# An antibody Fv against an HPr family protein

The target is an HPr family phosphocarrier protein from a Planctomycetota bacterium.

Target sequence: MSEAKATRRVTVANHTGLHIRPISLLAKLASQFRARIEVVKDRQRANAKSVLELLSLGGQPGEEFLLEAEGEDAEAAVEALARLFAQGFHEDEAQTAH

The binder is an antibody Fv, made of heavy and light variable domains.

Starting sequence: VH: EVQLVESGGGLVQPGGSLRLSCAASGFTFTVYVMHWVRQAPGKGLEWVASIYPVLDITSYADSVKGRFTISADTSKNTAYLQMNSLRAEDTAVYYCARGGYLRGSSGIVETVVYWGQGTLVTVSS VL: DIQMTQSPSSLSASVGDRVTITCRASQSDEFNDFAWYQQKPGKAPKLLIYSATTLQSGVPSRFSGSRSGTDFTLTISSLQPEDFATYYCQQLDAYNRLTFGQGTKVELK

The predicted pose of the binder on its target:
Amino acid sequence: MSEAKATRRVTVANHTGLHIRPISLLAKLASQFRARIEVVKDRQRANAKSVLELLSLGGQPGEEFLLEAEGEDAEAAVEALARLFAQGFHEDEAQTAH
Amino acid sequence: EVQLVESGGGLVQPGGSLRLSCAASGFTFTVYVMHWVRQAPGKGLEWVASIYPVLDITSYADSVKGRFTISADTSKNTAYLQMNSLRAEDTAVYYCARGGYLRGSSGIVETVVYWGQGTLVTVSS
Amino acid sequence: DIQMTQSPSSLSASVGDRVTITCRASQSDEFNDFAWYQQKPGKAPKLLIYSATTLQSGVPSRFSGSRSGTDFTLTISSLQPEDFATYYCQQLDAYNRLTFGQGTKVELK
Repeated sequence: MSEAKATRRVTVANHTGLHIRPISLLAKLASQFRARIEVVKDRQRANAKSVLELLSLGGQPGEEFLLEAEGEDAEAAVEALARLFAQGFHEDEAQTAH
Repeated sequence: EVQLVESGGGLVQPGGSLRLSCAASGFTFTVYVMHWVRQAPGKGLEWVASIYPVLDITSYADSVKGRFTISADTSKNTAYLQMNSLRAEDTAVYYCARGGYLRGSSGIVETVVYWGQGTLVTVSS
Repeated sequence: DIQMTQSPSSLSASVGDRVTITCRASQSDEFNDFAWYQQKPGKAPKLLIYSATTLQSGVPSRFSGSRSGTDFTLTISSLQPEDFATYYCQQLDAYNRLTFGQGTKVELK
């Protein structure tokens, strides 16, 4: 009953898309939170803590997804993951070009 | 309960090296960004470097790029700042600081919440 | 890079005065957080305001923050003896970089 819920639209901002490295970072970070977290597109859902489910989902540059989280730390989880998406998973010049 | 304790400061000659440590306790280290911020005597605060420990993602101020390396050991809840090729202008109190998720006006935000007490680095002949 | 222009660099005031400190950011993005810190000599900075307007727990209600676009203001409605200190604005960007204003020293007149 007191479980927090959070949702956030995110975009694949890096030019190489949601391949194994971005997926690995996403799963590592998601796994630090207690909340249940999913990455959602249309009819497909992937557990954000599962590399295999995220690989099956995939993602092209510019593609949008919905983050959905439920649990005590859901809002913090969604904020952290949304920042990782906005950073382009640190694959482009974002770390060095600003 | 949250504590950040810096260590490793001291007197060093120009061109020398020091390694600073920030021992963290009272929280799960892996989900928070750690920062090093320095303050030269009588001067303002200057950001030095940041690390996202679980991801090993780092950022550096232009003034220290190529000379300083931030790192973290999640098994020891400790962040480090390796300072090489030290210059007189690097003389400062070095603080470590931790990010946190707080409820702001429009939802949860990440902000810098906790600071250590600092460790003094003096670079002089 | 984000630039933070803080004004004034110092001011003299009496207990009971209304004090206003301003900070202008060259830019601010969705994930950026804006904060105000108080620092006394020999001490670490103390968080006063985050999210531009939200008062940190334990900070007296005489402190307030406001925002208009990239212009940010810290106000102390009635200065107390313990408020003589240096104040910094700070922005945390989406890439975990911090930028500080140069500080405002508030001194007893």

The site spans two helical stretches, R21 to Q32 and E75 to Q87, along with R8 on a strand and loop residues such as F33, H90 and Q95. Target residues carry no prefix, while H: and L: mark the binder's heavy and light chains, each numbered sequentially rather than by an antibody scheme.

All structures, and all judgments of whether binding rises, falls or holds, are computed rather than measured. Each step modifies the parent sequence, the best design up to that point, and is compared with it.

## Step 1: H:I108→V and L:Y95→N

H:I108, in CDR-H3, packs against E75, and L:Y95, in CDR-L3, against Q87. Predicted affinity comes out essentially flat, so the parent sequence stays.

Valine still reaches E75, while asparagine only grazes Q87 and E93. Smaller side chains seem tolerable at both positions in this setting.

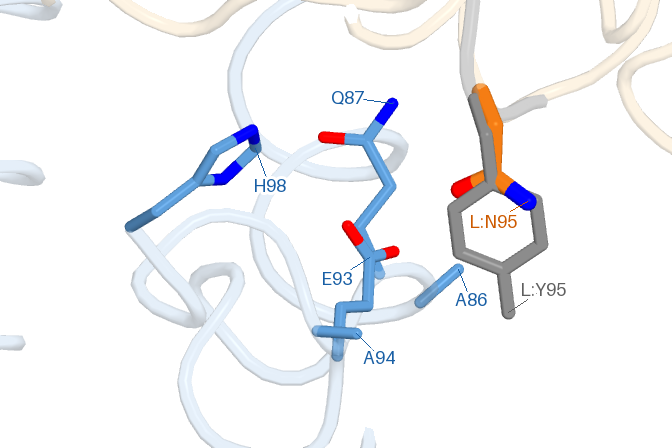
L:Y95→N near Q87 and E93, with the old side chain gray, the new one orange and target residues blue. Dashes in these pictures mark polar contacts in a single prediction; the text follows the consensus of the predictions, so the two can differ.

## Step 2: H:T30→I and H:R103→K

H:T30, in CDR-H1, hydrogen-bonds to Q32, and H:R103, in CDR-H3, forms a salt bridge with E75. The predicted change in binding is a large decrease, and the pair is dropped.

No reliable bound arrangement emerges. Isoleucine lacks threonine's hydroxyl, and lysine offers fewer hydrogen-bond donors than arginine, but their effects cannot be separated.

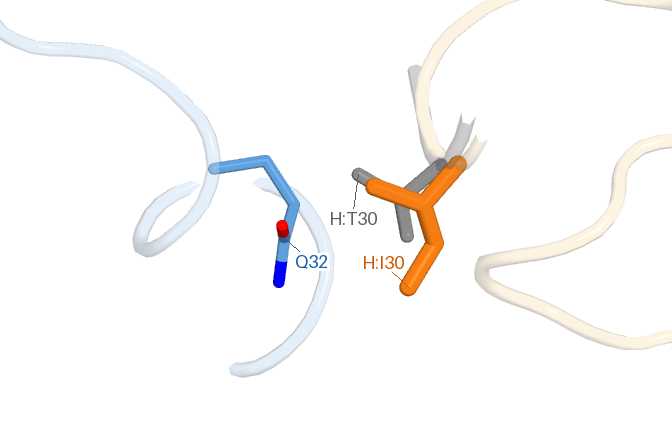
H:T30→I beside Q32.

## Step 3: H:L55→I, H:I108→W and L:D93→T

H:L55, in CDR-H2, lies against L25, K28, L29 and L84. H:I108 touches E75, and the backbone of L:D93, in CDR-L3, hydrogen-bonds to R83. Together the replacements greatly weaken modelled binding, and none is kept.

The complex is too uncertain to read. Isoleucine branches closer to the backbone than leucine and may fit this greasy patch poorly, though the bulky tryptophan or the lost aspartate could also be responsible.

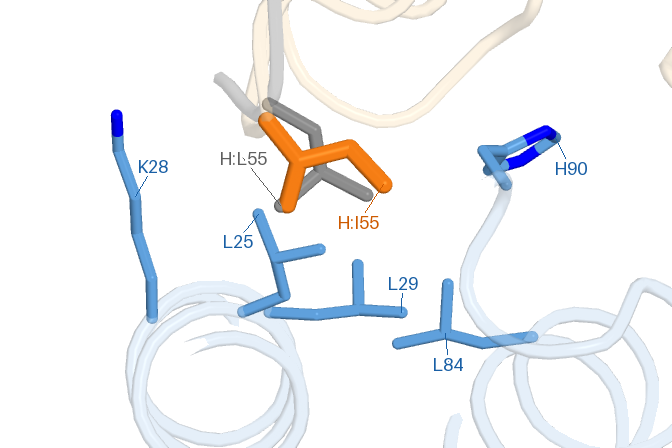
H:L55→I among L25, K28, L29 and L84.

## Step 4: H:E110→Q

H:E110, in CDR-H3, makes a salt bridge with R83. The replacement is a predicted gain for binding and enters the parent sequence.

Glutamine packs against R83 without the charge pairing. The acidic E79 lies nearby, so removing a negative charge may relieve repulsion worth more than the bridge. Judge a salt bridge together with its neighbors.

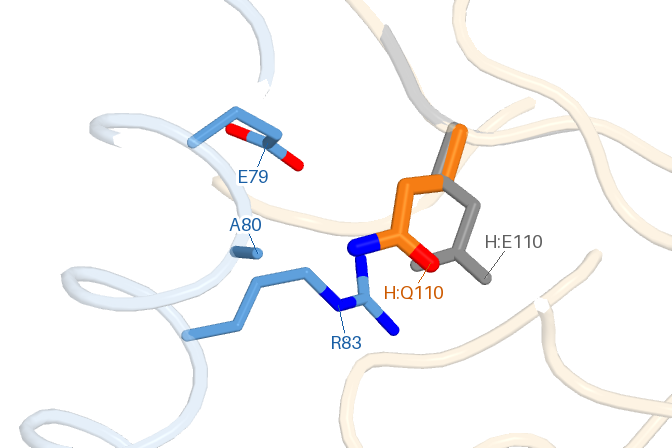
H:E110→Q near E79, A80 and R83.

## Step 5: H:I57→L, H:G99→S and L:N32→S

H:I57, in CDR-H2, rests on H90. Neither H:G99 in CDR-H3 nor L:N32 in CDR-L1 holds a lasting contact with the target. The variant likely ranks above the parent sequence as a binder, and all three replacements carry forward.

Leucine stays on H90, and neither serine engages the target. Elsewhere, hydrogen bonds form between the H:V54 backbone and K28, and between H:Q110 and E79. H:T30 loses its bond to Q32, while H:Y101 and L:F31 leave E79. The loops may settle differently, but no single replacement can be credited.

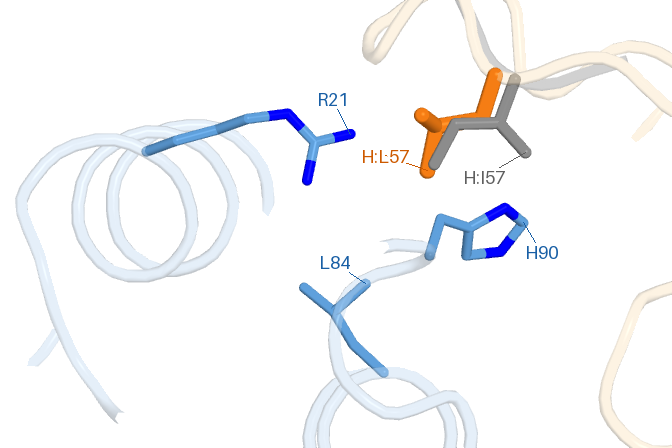
H:I57→L with R21, L84 and H90.

## Step 6: H:Y52→L and H:T111→V

H:Y52, in CDR-H2, packs against L29, while H:T111, in CDR-H3, has no stable target contact. Predicted affinity goes up, and both replacements join the parent sequence.

Leucine only brushes L29, and valine stays off the target. H:Y101 loses A80, and H:Q110 loses E79. These contacts do not explain the gain, which might arise from packing within the binder.

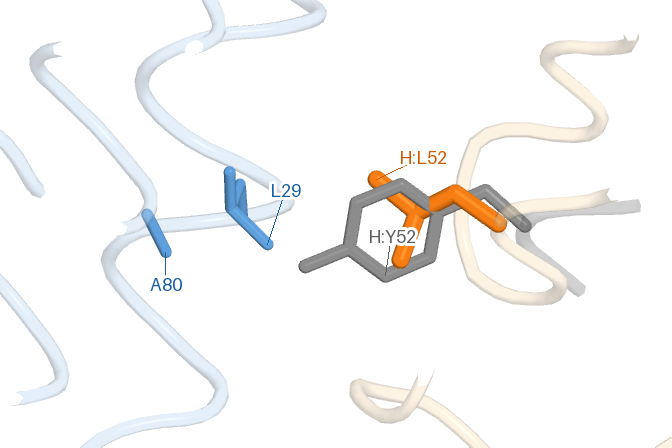
H:Y52→L near L29 and A80.

## Step 7: H:L52→Y, H:L57→I and H:I108→P

H:L52 skims L29, H:L57 sits on H90, and H:I108 meets E75. The first two replacements restore starting residues. The computed change in binding is a steep decrease, so the parent sequence stands.

Tyrosine packs on L29 again, isoleucine keeps H90, and proline touches E75 and E79. H:Y101 regains A80 and H:Q110 regains E79, though H:L55 loses K28. Proline may strain CDR-H3, or the reversions may undo earlier gains. A busier interface need not be a better one.

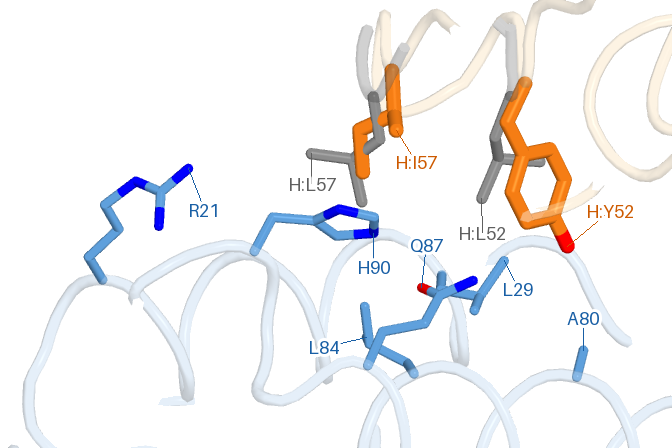
H:L57→I and H:L52→Y, with target residues including L29, L84 and H90.

## Step 8: H:R103→K, L:F31→Y and L:N96→S

H:R103 pairs with E75. L:F31, in CDR-L1, packs against R8, A82, R83 and A86, while L:N96, in CDR-L3, lightly touches R83 and Q87. The set weakens predicted binding and is discarded.

Lysine keeps the salt bridge, and serine grazes only Q87. Tyrosine preserves the ring's packing and adds hydrogen bonds, including to R8 and the A82 backbone. H:Q110 also bonds to E79. The contacts leave the decline unexplained, though burying a hydroxyl costs it its bonds to water.

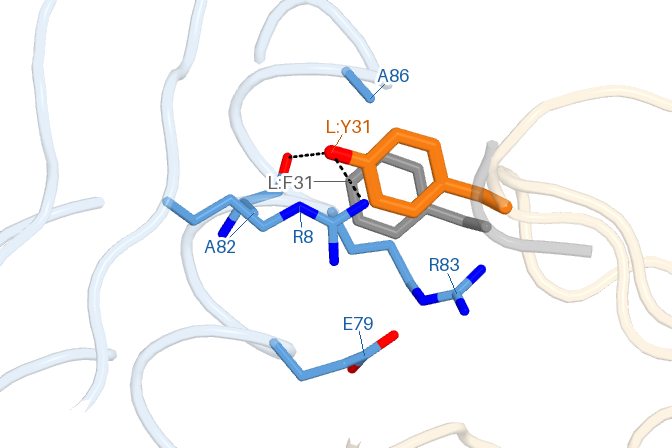
L:F31→Y among R8, E79, A82, R83 and A86.

## Step 9: H:V54→F, H:L55→V and L:L92→P

H:V54, in CDR-H2, packs on K28 and Q32 and bonds to K28 through its backbone. H:L55 covers the patch around L25 and L29, and L:L92, in CDR-L3, just reaches R83. The combination is a heavy predicted loss for binding and is not kept.

The model cannot place this binder with confidence. Phenylalanine may crowd the helix, valine may fall short of the patch, and proline may distort CDR-L3.

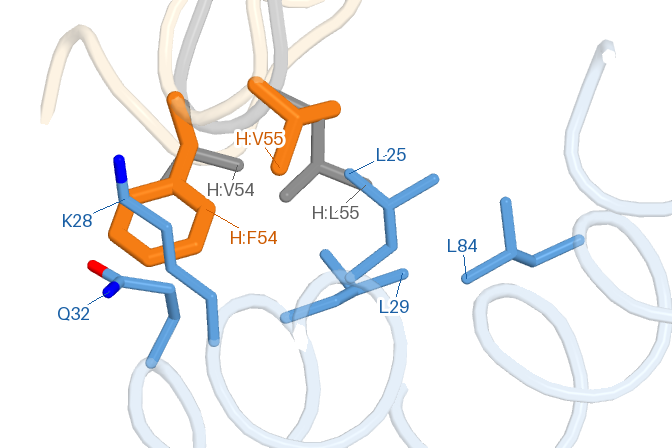
H:L55→V and H:V54→F laid onto the parent sequence's pose, near L25, K28, L29, Q32 and L84.

## Step 10: H:V54→L, H:L55→G and H:S59→R

H:V54 and H:L55 lie along the helix bearing K28, and H:S59, also in CDR-H2, makes faint contact with H90. This variant likely ranks far below the parent sequence as a binder and is set aside.

H:L54 touches K28, L29 and Q32, H:R59 hydrogen-bonds to H90 and packs on Q95, and H:L57 reaches L25. Glycine, however, barely meets L25. The additions plausibly fail to make up for the lost leucine packing at H:55.

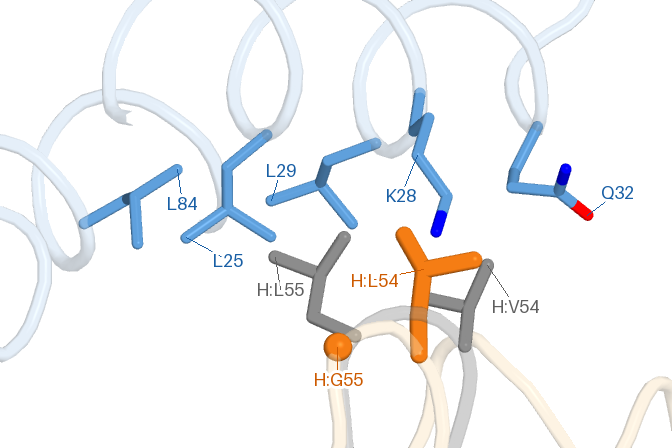
H:V54→L and H:L55→G with L25, K28, L29, Q32 and L84.

## Step 11: H:L55→Y

Here only H:L55 changes, the residue nestled among L25, K28, L29 and L84. Predicted affinity drops sharply, and leucine stays.

No dependable pose is found, but the effect belongs to this position alone. A long, rigid ring with a polar tip probably cannot fit where leucine does.

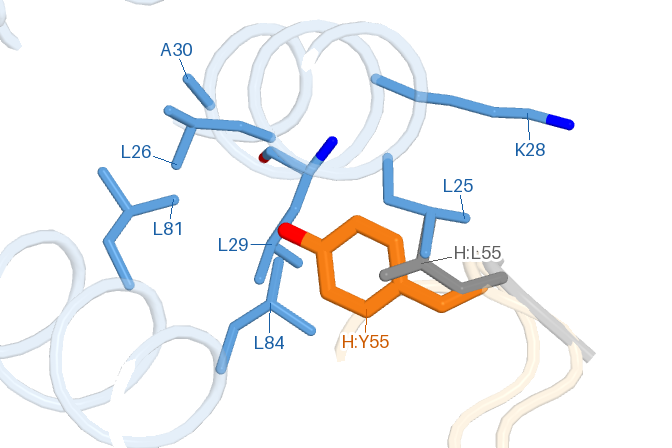
H:L55→Y laid onto the parent sequence's pose, with target residues including L25, K28, L29 and L84.

## Step 12: H:V33→T, H:T58→K and L:A94→Y

H:V33, in CDR-H1, makes no consistent target contact, and H:T58, in CDR-H2, skims H90 and E93. L:A94, in CDR-L3, hydrogen-bonds to Q87 through its backbone. The predicted change in binding is an increase, and all three enter the parent sequence.

Threonine stays clear of the target, and lysine only brushes H90. Tyrosine keeps the backbone bond, packs against A86, Q87 and Q95, and hydrogen-bonds to the Q95 backbone. In CDR-H3, H:Y101 regains A80, H:I108 reaches A76, and H:Q110 bonds to E79. The tyrosine is a plausible contributor, since it covers surface that alanine cannot reach, but it is not tested alone.

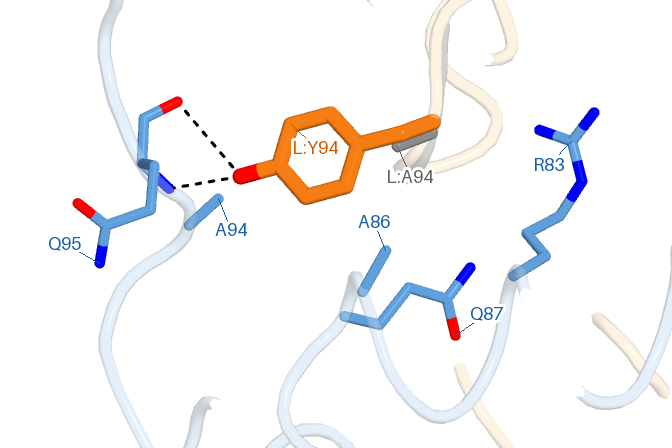
L:A94→Y with target residues including A86, Q87 and Q95.

## Step 13: L:L92→W and L:N96→Q

Both old residues touch R83 only lightly, and L:N96 also grazes Q87. The pair weakens computed binding severely and is not adopted.

Tryptophan packs on R83, and glutamine remains marginal at Q87. Meanwhile L:Y95 loses the packing and hydrogen bond it has with H90 in the parent sequence, and H:I108 leaves A76. The added bulk may push CDR-L3 out of position.

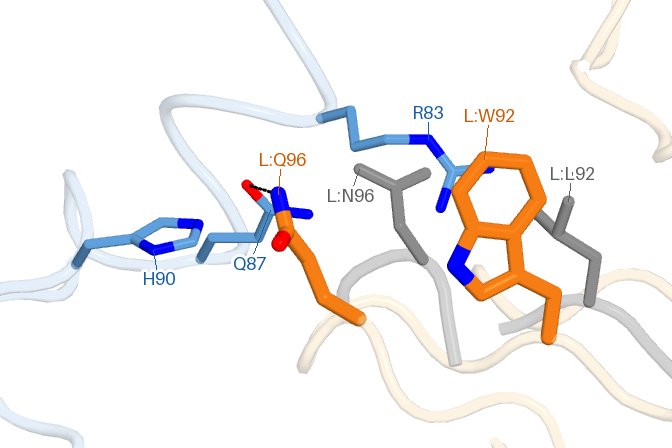
L:N96→Q and L:L92→W near R83, Q87 and H90.

## Step 14: H:V54→A and H:L55→G

H:V54 packs against K28 and Q32, next to H:L55 on its hydrophobic patch. Trimming both is a large predicted loss for binding, so the parent sequence is retained.

Alanine keeps only Q32, glycine has no lasting contact, and H:I108 loses A76. As in step 10, leaving the patch uncovered is a likely cause.

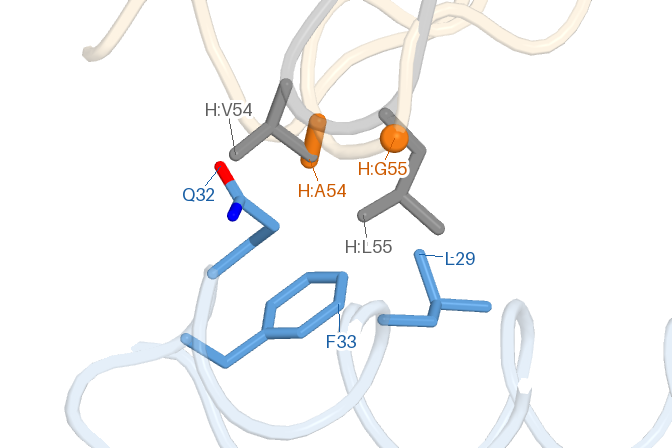
H:L55→G and H:V54→A near L29, Q32 and F33, with the parent binder laid onto the new pose.

## Step 15: H:Y101→R

H:Y101, in CDR-H3, lies on A76 and A80. With arginine, the binder likely ranks alongside the parent sequence, which stays unchanged.

Arginine keeps A76 and trades A80 for a salt bridge with E79. H:T30 bonds to Q32 and L:N96 to R83, while H:I108 loses A76. The new polar contacts seem roughly to offset the lost packing.

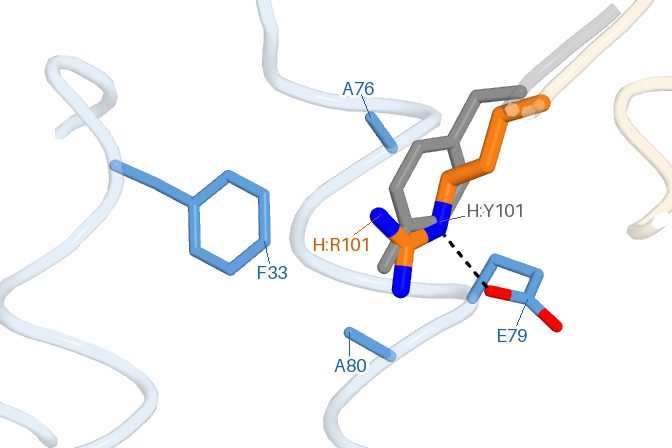
H:Y101→R with F33, A76, E79 and A80.

## Step 16: H:L52→A

H:L52 makes only glancing contact with L29. Predicted affinity falls steeply, and the replacement is dropped.

Alanine no longer reaches the target, H:I108 loses A76, and H:V54 regains its backbone bond to K28. Such small shifts hardly explain the size of the loss. Leucine may fill space that supports CDR-H2, a role that target contacts would not reveal.

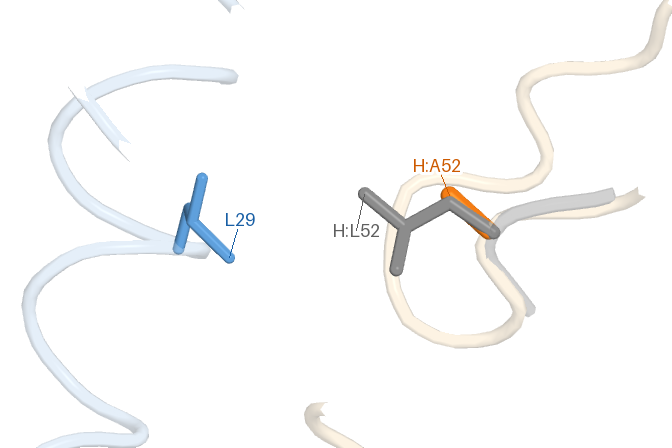
H:L52→A beside L29.

## The resulting design

The best design is the one from step 12. It carries H:V33→T, H:Y52→L, H:I57→L, H:T58→K, H:G99→S, H:E110→Q, H:T111→V, L:N32→S and L:A94→Y. It is predicted to bind far better than the start, with a confidently modelled interface.

Final sequence: VH: EVQLVESGGGLVQPGGSLRLSCAASGFTFTVYTMHWVRQAPGKGLEWVASILPVLDLKSYADSVKGRFTISADTSKNTAYLQMNSLRAEDTAVYYCARSGYLRGSSGIVQVVVYWGQGTLVTVSS VL: DIQMTQSPSSLSASVGDRVTITCRASQSDEFSDFAWYQQKPGKAPKLLIYSATTLQSGVPSRFSGSRSGTDFTLTISSLQPEDFATYYCQQLDYYNRLTFGQGTKVELK

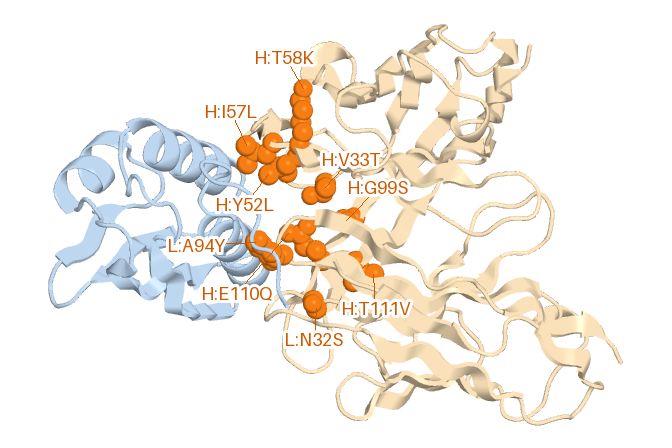
The whole final complex, with the target pale blue, the binder pale orange and side chains that differ from the start as orange spheres.

## What this target wants from a binder

The predictions favor leucine at H:55, against L25, K28, L29 and L84. Every variant that replaces it fares far worse, although only tyrosine is tested alone. They also favor leucine over alanine at H:52, despite its slight contact. The best design flanks H:L55 with valine at H:54, on K28 and Q32, and leucine at H:57, on H90.

Along the other helix, neutral glutamine is preferred to glutamate at H:110, between E79 and R83. H:101 accepts tyrosine or arginine. H:R103 pairs with E75, beside an aliphatic residue at H:108, and both variants carrying lysine at H:103 decline, though with other changes present.

On the light chain, the favored design pairs L:E30 with R8 and lays L:F31 across R8, A82, R83 and A86. Tyrosines at L:94 and L:95 cover the region around Q87, H90 and Q95, while the backbones of L:D93 and L:Y94 hydrogen-bond to R83 and Q87.

The predictions argue against stripping or enlarging H:55, shrinking H:52 to alanine, and adding bulk at L:92 and L:96 together. Prolines at H:108 and L:92 appear only in combinations that fare badly. Extra hydrogen bonds or salt bridges do not by themselves ensure better predicted binding.